Scientist: The target is an acyl carrier protein from Actinomycetes, possibly a single domain of it, and the starting design is a 91-residue minibinder.

Target sequence: MERTGIIEHIRRSLTVALDREVTGLRETTALYEELGLDSAGTLELLLVLEDTLGFEVDPEELETEVFRTAGSLADYVAGHLVTTVDAGATA

Starting design: SGEEIVREAIEYYLEKRKQGMSPAEIFSKIFKEYRKELGELEDEEEEEKEAQEIENEIKKMLKEAEEAGDEELKRAVRILSIAFILYLLIN

In silico complex, binder last:
Amino acid sequence: MERTGIIEHIRRSLTVALDREVTGLRETTALYEELGLDSAGTLELLLVLEDTLGFEVDPEELETEVFRTAGSLADYVAGHLVTTVDAGATA
Amino acid sequence: SGEEIVREAIEYYLEKRKQGMSPAEIFSKIFKEYRKELGELEDEEEEEKEAQEIENEIKKMLKEAEEAGDEELKRAVRILSIAFILYLLIN
């Protein structure tokens, strides 16, 4: 899946987690400061991403940088999607 | 103790999931109680030690669930691990 598709999934998942329409999401949008995400909302966001993108979040990889911006989260998600697909795609 | 905290959290989670409560709502309630208990601790060293005990017990229980092939328990413990890390990062 391409990066722009990952960002769109994050935008849609944020709509679910925040229970409001999220528009104009940028890679630089700060998830906590600009969108007001809290720990419960962040958990829901991650679970929605797991369900819709078919990967498992590794708790040991979660740190402040992962959630700094939408772009940071997209980088984390992309790393997991590459790991999942890598066995067949880029040999 | 960290073992009792984790065991009680998992039992509560599994029970409430059967009743249809969302993971985010369940862990919001669990961490509200945990924050209350942490507020009763008098120093940061005790808080850090308890958090480490909880993390260690989560890892132990996840390994036990994997060995037993209990996918429901494995998923529940992984979600607790994620939720606890988010609690620490955001709180």
């Amino acid at each position: 899946m391409e990066r722009t598709g990952i960002i769109e999934h994050i935008r849609r998942s944020l709509t679910v987690a925040l229970d409001r329409e999220v528009t104009g999401l940028r890679e630089t949008t700060a998830l906590y400061e600009e969108l007001g995400l809290d720990s419960a909302g962040t958990l829901e966001l991650l679970l929605v991403l797991e369900d819709t993108l078919g990967f498992e979040v590794d708790p040991e990889e979660l740190e402040t940088e992962v959630f700094r911006t939408a772009g940071s989260l997209a980088d984390y998600v992309a790393g997991h999607l590459v790991t999942t697909v890598d066995a067949g795609a880029t040999a | 103790s960290g073992e009792e905290i984790v065991r009680e959290a998992i039992e509560y989670y599994l029970e409430k999931r059967k009743q249809g409560m969302s993971p985010a709502e369940i862990f919001s309630k669990i961490f509200k109680e945990y924050r209350k208990e942490l507020g009763e601790l008098e120093d940061e060293e005790e808080e850090e030690k308890e958090a480490q005990e909880i993390e260690n017990e989560i890892k132990k229980m996840l390994k036990e669930a994997e060995e037993a092939g209990d996918e429901e328990l494995k998923r529940a413990v992984r979600i607790l691990s994620i939720a606890f890390i988010l609690y620490l990062l955001i709180n």

How does the binder sit?

Colleague: All the structures and binding effects here are predictions, and none is measured. Helix 4 supplies most of the interface. Its I79, I82, A83, I85 and L86 cover a largely hydrophobic target patch including L43, L46, L47, V57, P59, L62 and F67. Binder P23 and F27 join from helix 2, while binder R78 and K59 form salt bridges with target E50 and E60, respectively. Each trial builds on the best design so far, the reference, and is judged against it.

Scientist: The first trial is I90N. In helix 4, binder I90 rests against target Y32, S39 and T42. What happens?

Colleague: It comes out level in the prediction, so the reference stays. N90 only grazes target Y32 and S39, which suggests that the isoleucine's packing adds little in this pose.

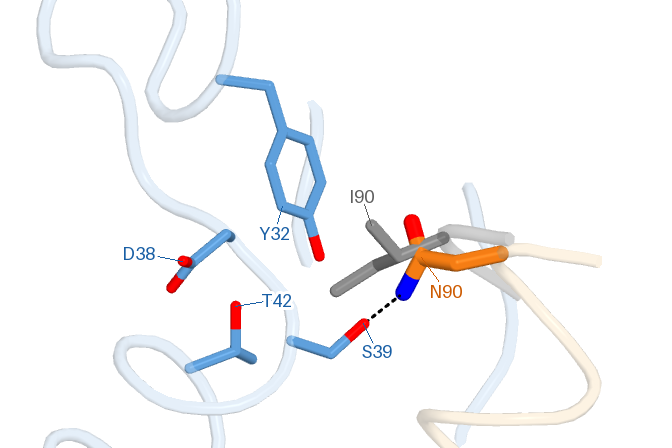
Binder I90N beside target Y32, D38, S39 and T42, with the old side chain gray, the new one orange and target residues blue. Each close-up shows one of several predicted models, with close polar atoms joined by dashes; the text follows the consensus of the predictions, so the two can differ.

Scientist: What about R78M+I79R, in helix 4? Binder R78 pairs with target E50, lies against E56 and hydrogen-bonds to the V57 backbone, while binder I79 touches target L47.

Colleague: The pair comes out behind and is dropped. M78 just meets target P59. R79 keeps target L47 and forms salt bridges with E50 and D51, but binder I82 loses target L43. Moving the charge along by a residue apparently fails to replace the original arrangement, though either substitution could be responsible.

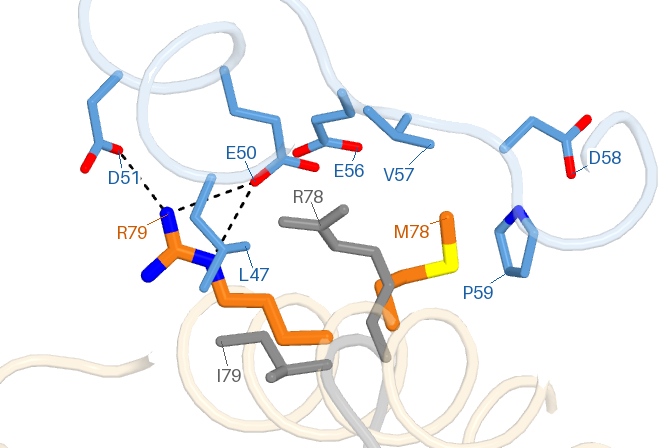
Binder R78M+I79R with target L47, E50, D51, E56, V57 and P59.

Scientist: In the same helix, binder S81 touches target P59, and binder A83 touches target L43. How does S81I+A83I fare?

Colleague: In the prediction it comes out behind the reference. Each isoleucine keeps its predecessor's partner, but binder I82, between them, loses target V57. The added branched bulk may disturb how the helix sits.

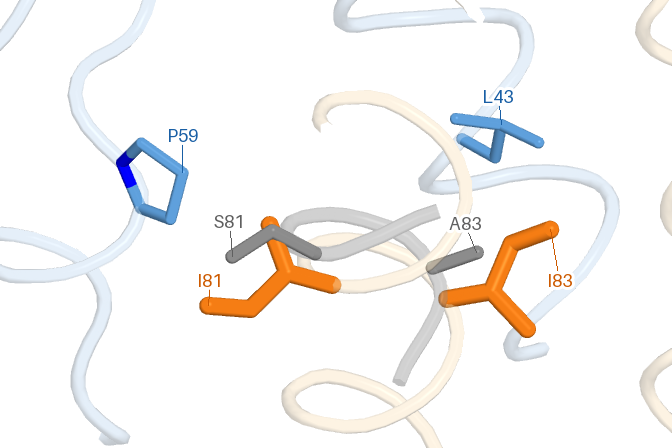
Binder S81I+A83I with target L43 and P59.

Scientist: And F27I+I79Y? Binder F27 reaches target L43 from helix 2, and binder I79 meets target L47 from helix 4.

Colleague: That design comes out behind. Both new residues retain those partners, and binder F31 gains target S39, but binder P23 loses target L47. Redistributing aromatic bulk may spoil the fit of the two helices around these leucines.

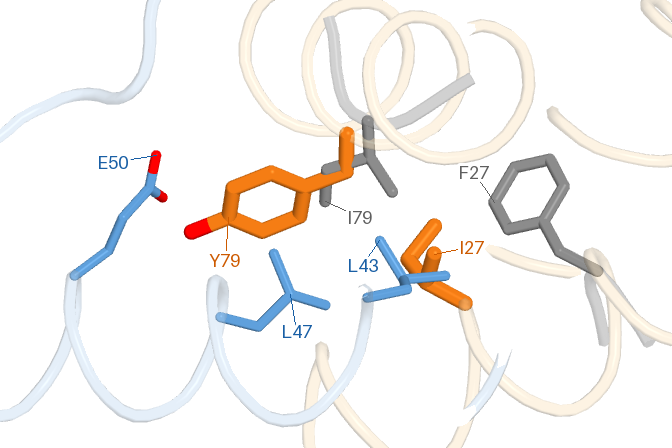
Binder F27I+I79Y with target L43, L47 and E50.

Scientist: R78W+I82M replaces the arginine paired with target E50 and the helix 4 isoleucine lying on target L43, V57 and P59. What follows?

Colleague: It comes out behind in the prediction. W78 touches target E56 and P59 and preserves the hydrogen bond to the V57 backbone. M82 keeps the isoleucine's partners, and binder L86 gains target L62. The missing salt bridge is a plausible cost, shared with R78M+I79R, although neither trial changes R78 alone.

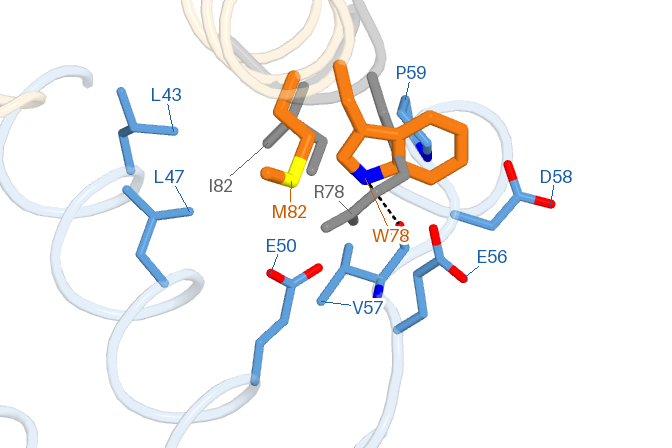
Binder R78W+I82M with target L43, E50, E56, V57 and P59.

Scientist: Binder K59, in helix 3, has a salt bridge to target E60. What does K59H do?

Colleague: The prediction puts it level, and the lysine stays. H59 has no lasting contact with the target, so this bridge seems dispensable, perhaps because water competes well for charges at an interface's edge.

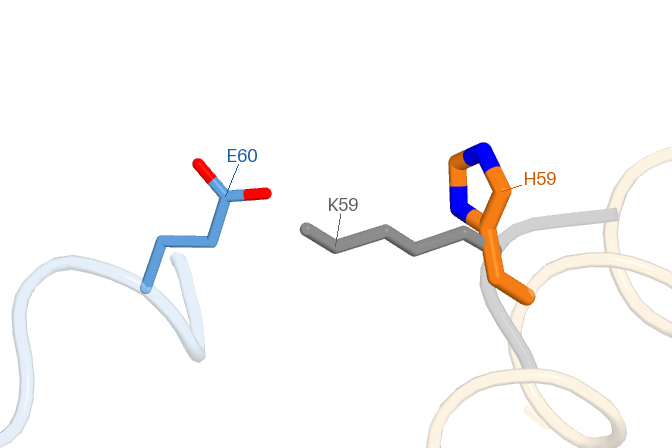
Binder K59H with target E60.

Scientist: How about L86M? This helix 4 leucine nestles among target T42, L43, L46 and F67.

Colleague: Methionine comes out behind. It holds on to target T42 and F67 and reaches L62, but gives up L43 and L46. Both side chains are hydrophobic, so shape probably matters, with branched leucine filling this spot better than a flexible, linear chain.

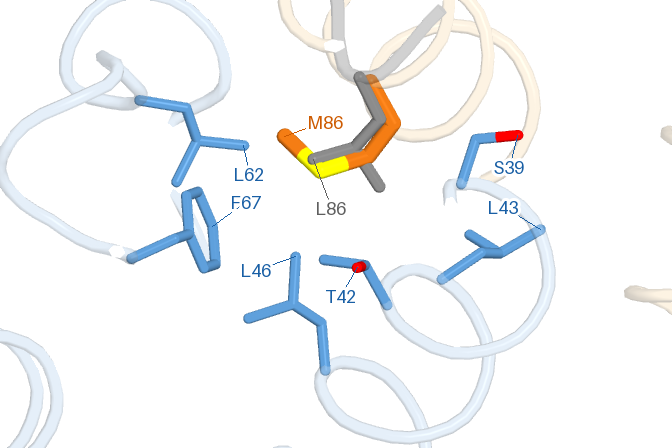
Binder L86M with target T42, L43, L46, L62 and F67.

Scientist: Next is S81Y+Y87F, in helix 4. Binder S81 sits against target P59, and binder Y87 only brushes target S39.

Colleague: This comes out ahead in the prediction, and both substitutions enter the reference. Y81 lies against target P59 and E60, while F87 still just brushes target S39. Binder I85 loses target P59. Aromatic rings often stack well on proline, making Y81 the likelier contributor, but this trial cannot separate the two.

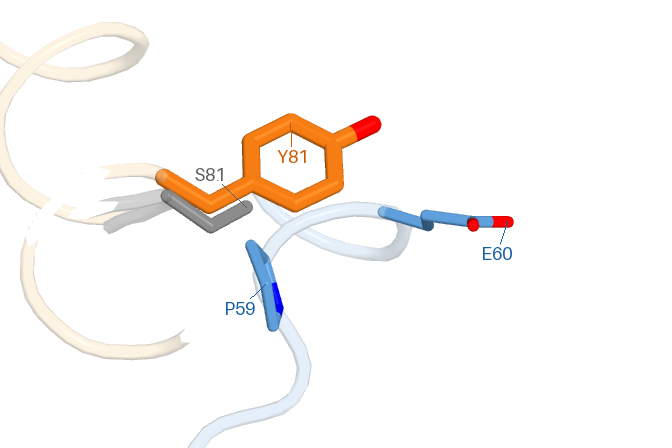
Binder S81Y with target P59 and E60.

Scientist: In that reference, binder A24 in helix 2 touches target E44, and binder I79 in helix 4 only skims target L43 and L47. What comes of A24F+I79W?

Colleague: Together they come out behind. F24 meets target A40, and W79 spreads over target L43, L46, L47 and E50. Binder A83 gains target L43, while binder I82 trades that leucine for target L62. The large rings may displace useful packing even as they make their own.

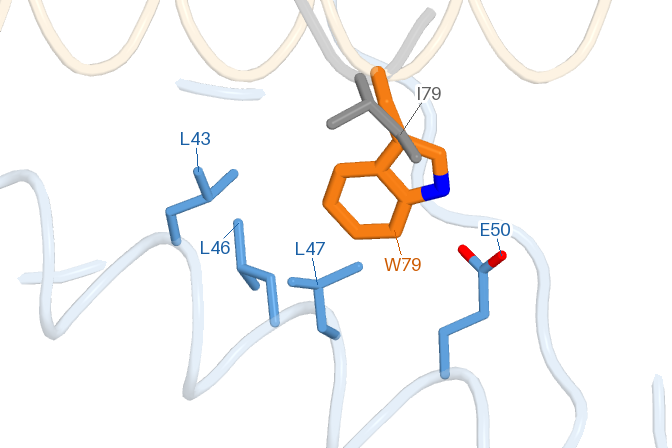
Binder I79W with target L43, L46, L47 and E50.

Scientist: And I82L alone, where the binder's isoleucine covers target L43, V57 and P59?

Colleague: It comes out even with the reference, so I82 remains. Leucine touches the same residues, suggesting some freedom in branching when size and hydrophobicity are preserved.

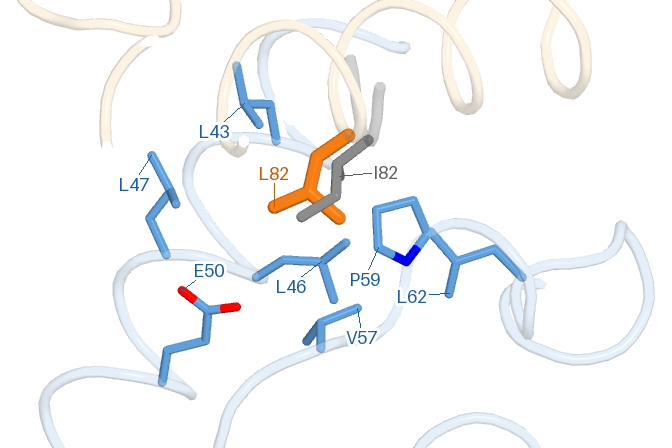
Binder I82L with target residues including L43, V57 and P59.

Scientist: Binder L89, near the end of helix 4, now leans on target E63 and F67. What happens with L89R?

Colleague: Arginine comes out ahead in the prediction and is carried forward. R89 itself makes no steady target contact. Elsewhere, binder A24 gains target A40, binder F87 settles against target S39, and the binder's L86 backbone hydrogen-bonds to that serine. Binder I90 loses target D38 and S39. The benefit may come from a shift in pose, though the contacts do not show why arginine would cause one.

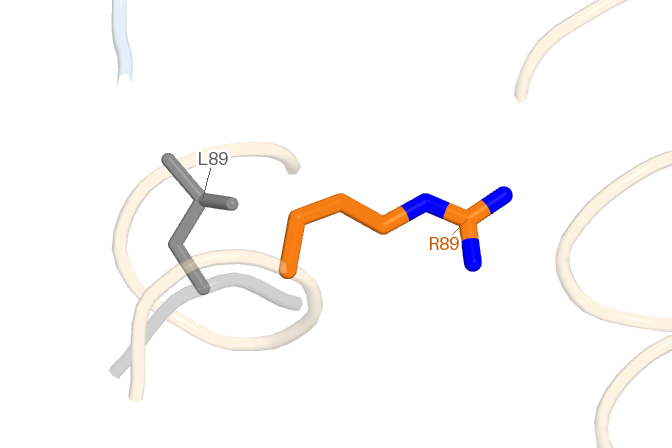
Binder L89R, with the old binder laid onto the new pose and no target residue near enough to draw.

Scientist: The binder's own E44, in helix 3, has no regular partner on the target. How does E44K do?

Colleague: Level in the prediction, so it is not kept. K44 also stays clear of the target. A positive charge might suit so acidic a protein, but this one is probably too distant to matter.

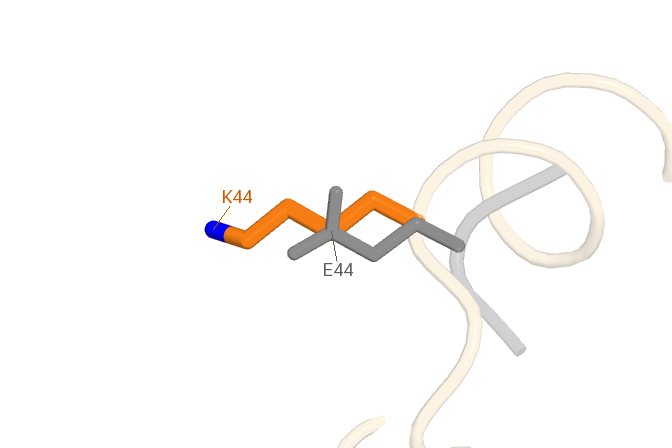
Binder E44K, with no target residue close enough to show.

Scientist: Y81S returns the binder's tyrosine, which covers target P59 and E60, to serine. What is the result?

Colleague: The reversal comes out behind. Serine keeps target P59 but no longer reaches E60. This isolates position 81 and supports the idea that the ring's broader contact improves predicted binding.

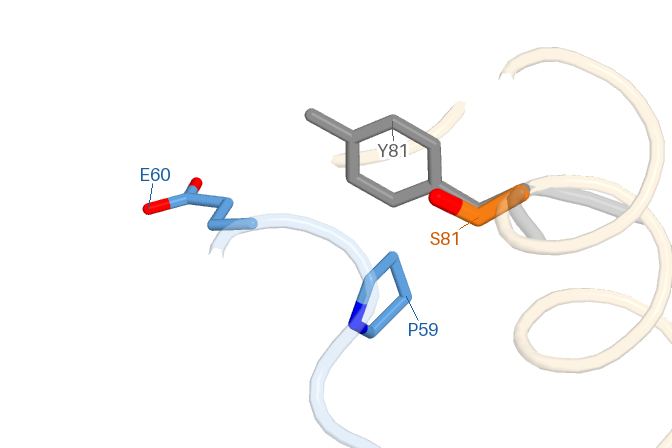
Binder Y81S with target P59 and E60.

Scientist: What about L73A? Binder L73 belongs to helix 4 but has no sustained contact with the target.

Colleague: The two designs come out about equal, and the leucine stays. Alanine makes no steady contact either, so predicted binding seems not to depend on bulk here.

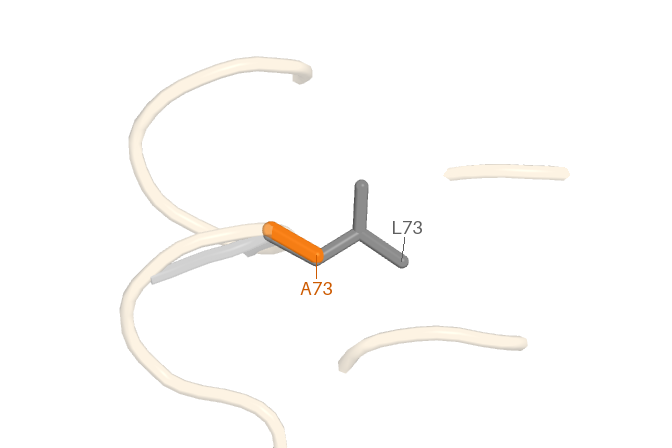
Binder L73A, with no target residue within drawing range.

Scientist: Further along that helix, binder F87 rests on target S39 and A40. How does F87D compare?

Colleague: It comes out behind in the prediction. D87 hydrogen-bonds to target S39, but the ring's packing disappears, as does the bond from the binder's L86 backbone to that serine. The new bond probably cannot repay those losses and the cost of bringing a carboxylate to an acidic target.

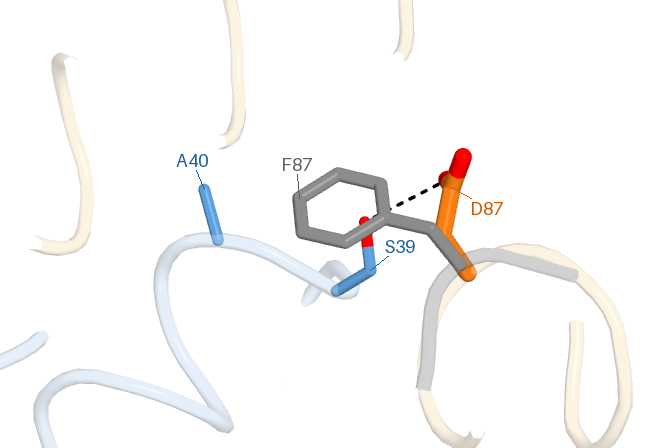
Binder F87D with target S39 and A40.

Scientist: And Y81V, putting valine where the binder's tyrosine spans target P59 and E60?

Colleague: Valine comes out behind the reference. Like serine, it touches target P59 and misses E60. Hydrophobic character alone appears insufficient, and tyrosine's reach or flat face is the likelier advantage.

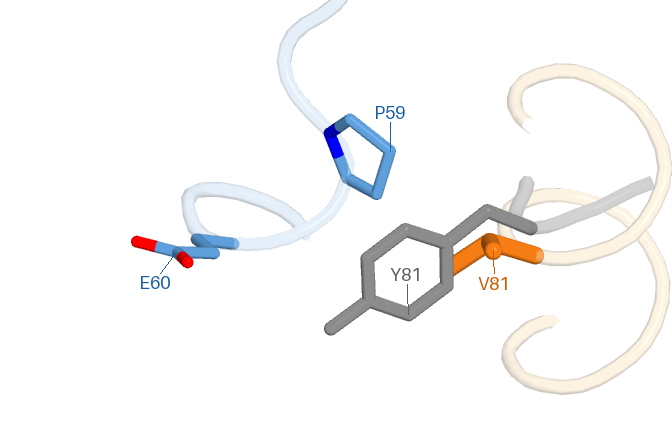
Binder Y81V with target P59 and E60.

Scientist: Q19E+N56D changes binder residues in helices 1 and 3, neither in steady contact with the target. What does that do?

Colleague: It comes out level, leaving the reference unchanged. Neither new carboxylate engages the target, which probably explains why the extra negative charge is tolerated.

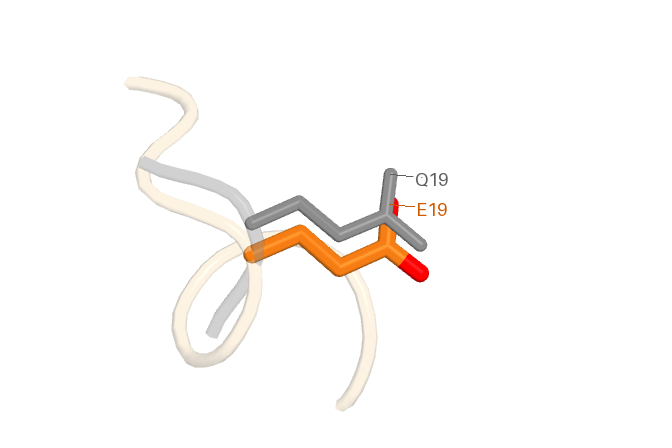
Binder Q19E, with no target residue near enough to appear.

Scientist: Then A24G+K59A. Binder A24 in helix 2 touches target A40, and binder K59 in helix 3 now only grazes target E60.

Colleague: The prediction has it about even, so neither substitution is kept. The G24 backbone and binder S22 both hydrogen-bond to target E44, while A59 has no stable partner. The new bonds may offset the lost packing, or all these contacts may matter little.

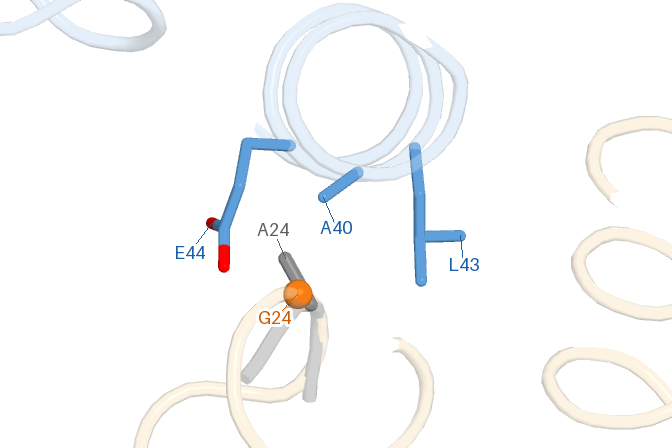
Binder A24G with target A40, L43 and E44.

Scientist: Which design is best overall?

Colleague: The one carrying S81Y+Y87F+L89R. It comes out far ahead of the start in the prediction, and its interface is modelled with confidence.

Final design: SGEEIVREAIEYYLEKRKQGMSPAEIFSKIFKEYRKELGELEDEEEEEKEAQEIENEIKKMLKEAEEAGDEELKRAVRILYIAFILFLRIN

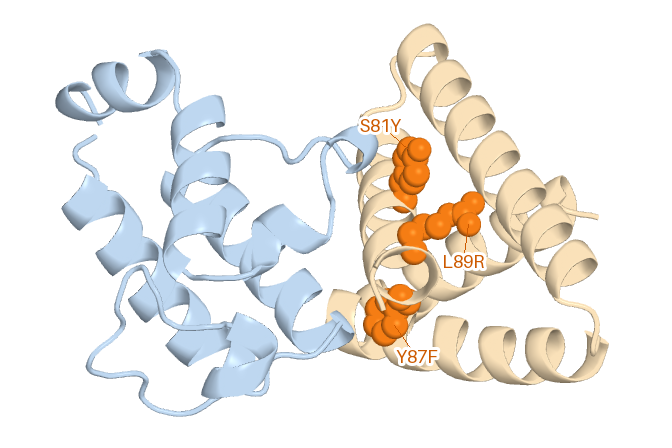
The whole final complex, with the target pale blue, the binder pale orange and side chains that differ from the start as orange spheres.

Scientist: So what does this target want from a binder?

Colleague: The predictions favor a helix laying medium-sized hydrophobic side chains across the target's nonpolar patch. That means binder I79 on target L47, isoleucine or leucine at binder 82 on target L43, V57 and P59, and leucine at binder 86 on target T42, L43 and F67. Binder P23, A24 and F27 add packing from helix 2, and binder I90 ends up against target L62, E63, T64 and F67.

Around that core, they favor tyrosine at binder 81 over target P59 and E60, and phenylalanine at binder 87 against target S39 and A40, although its advantage over tyrosine is never isolated. Binder R78 seems worth keeping for its links to target E50 and the V57 backbone. Arginine is preferred to leucine at binder 89, apparently indirectly, while the salt bridge from binder K59 and the distant substitutions make little difference.

On the binder, the predictions argue against serine or valine at 81, methionine at 86 and aspartate at 87. Larger residues at 79 and replacements for R78 also look unfavorable, though that evidence comes only from paired substitutions. Above all, they favor preserving the fit over the hydrophobic patch, since designs that gain contacts while losing packing on target L43 or L47 repeatedly come out behind.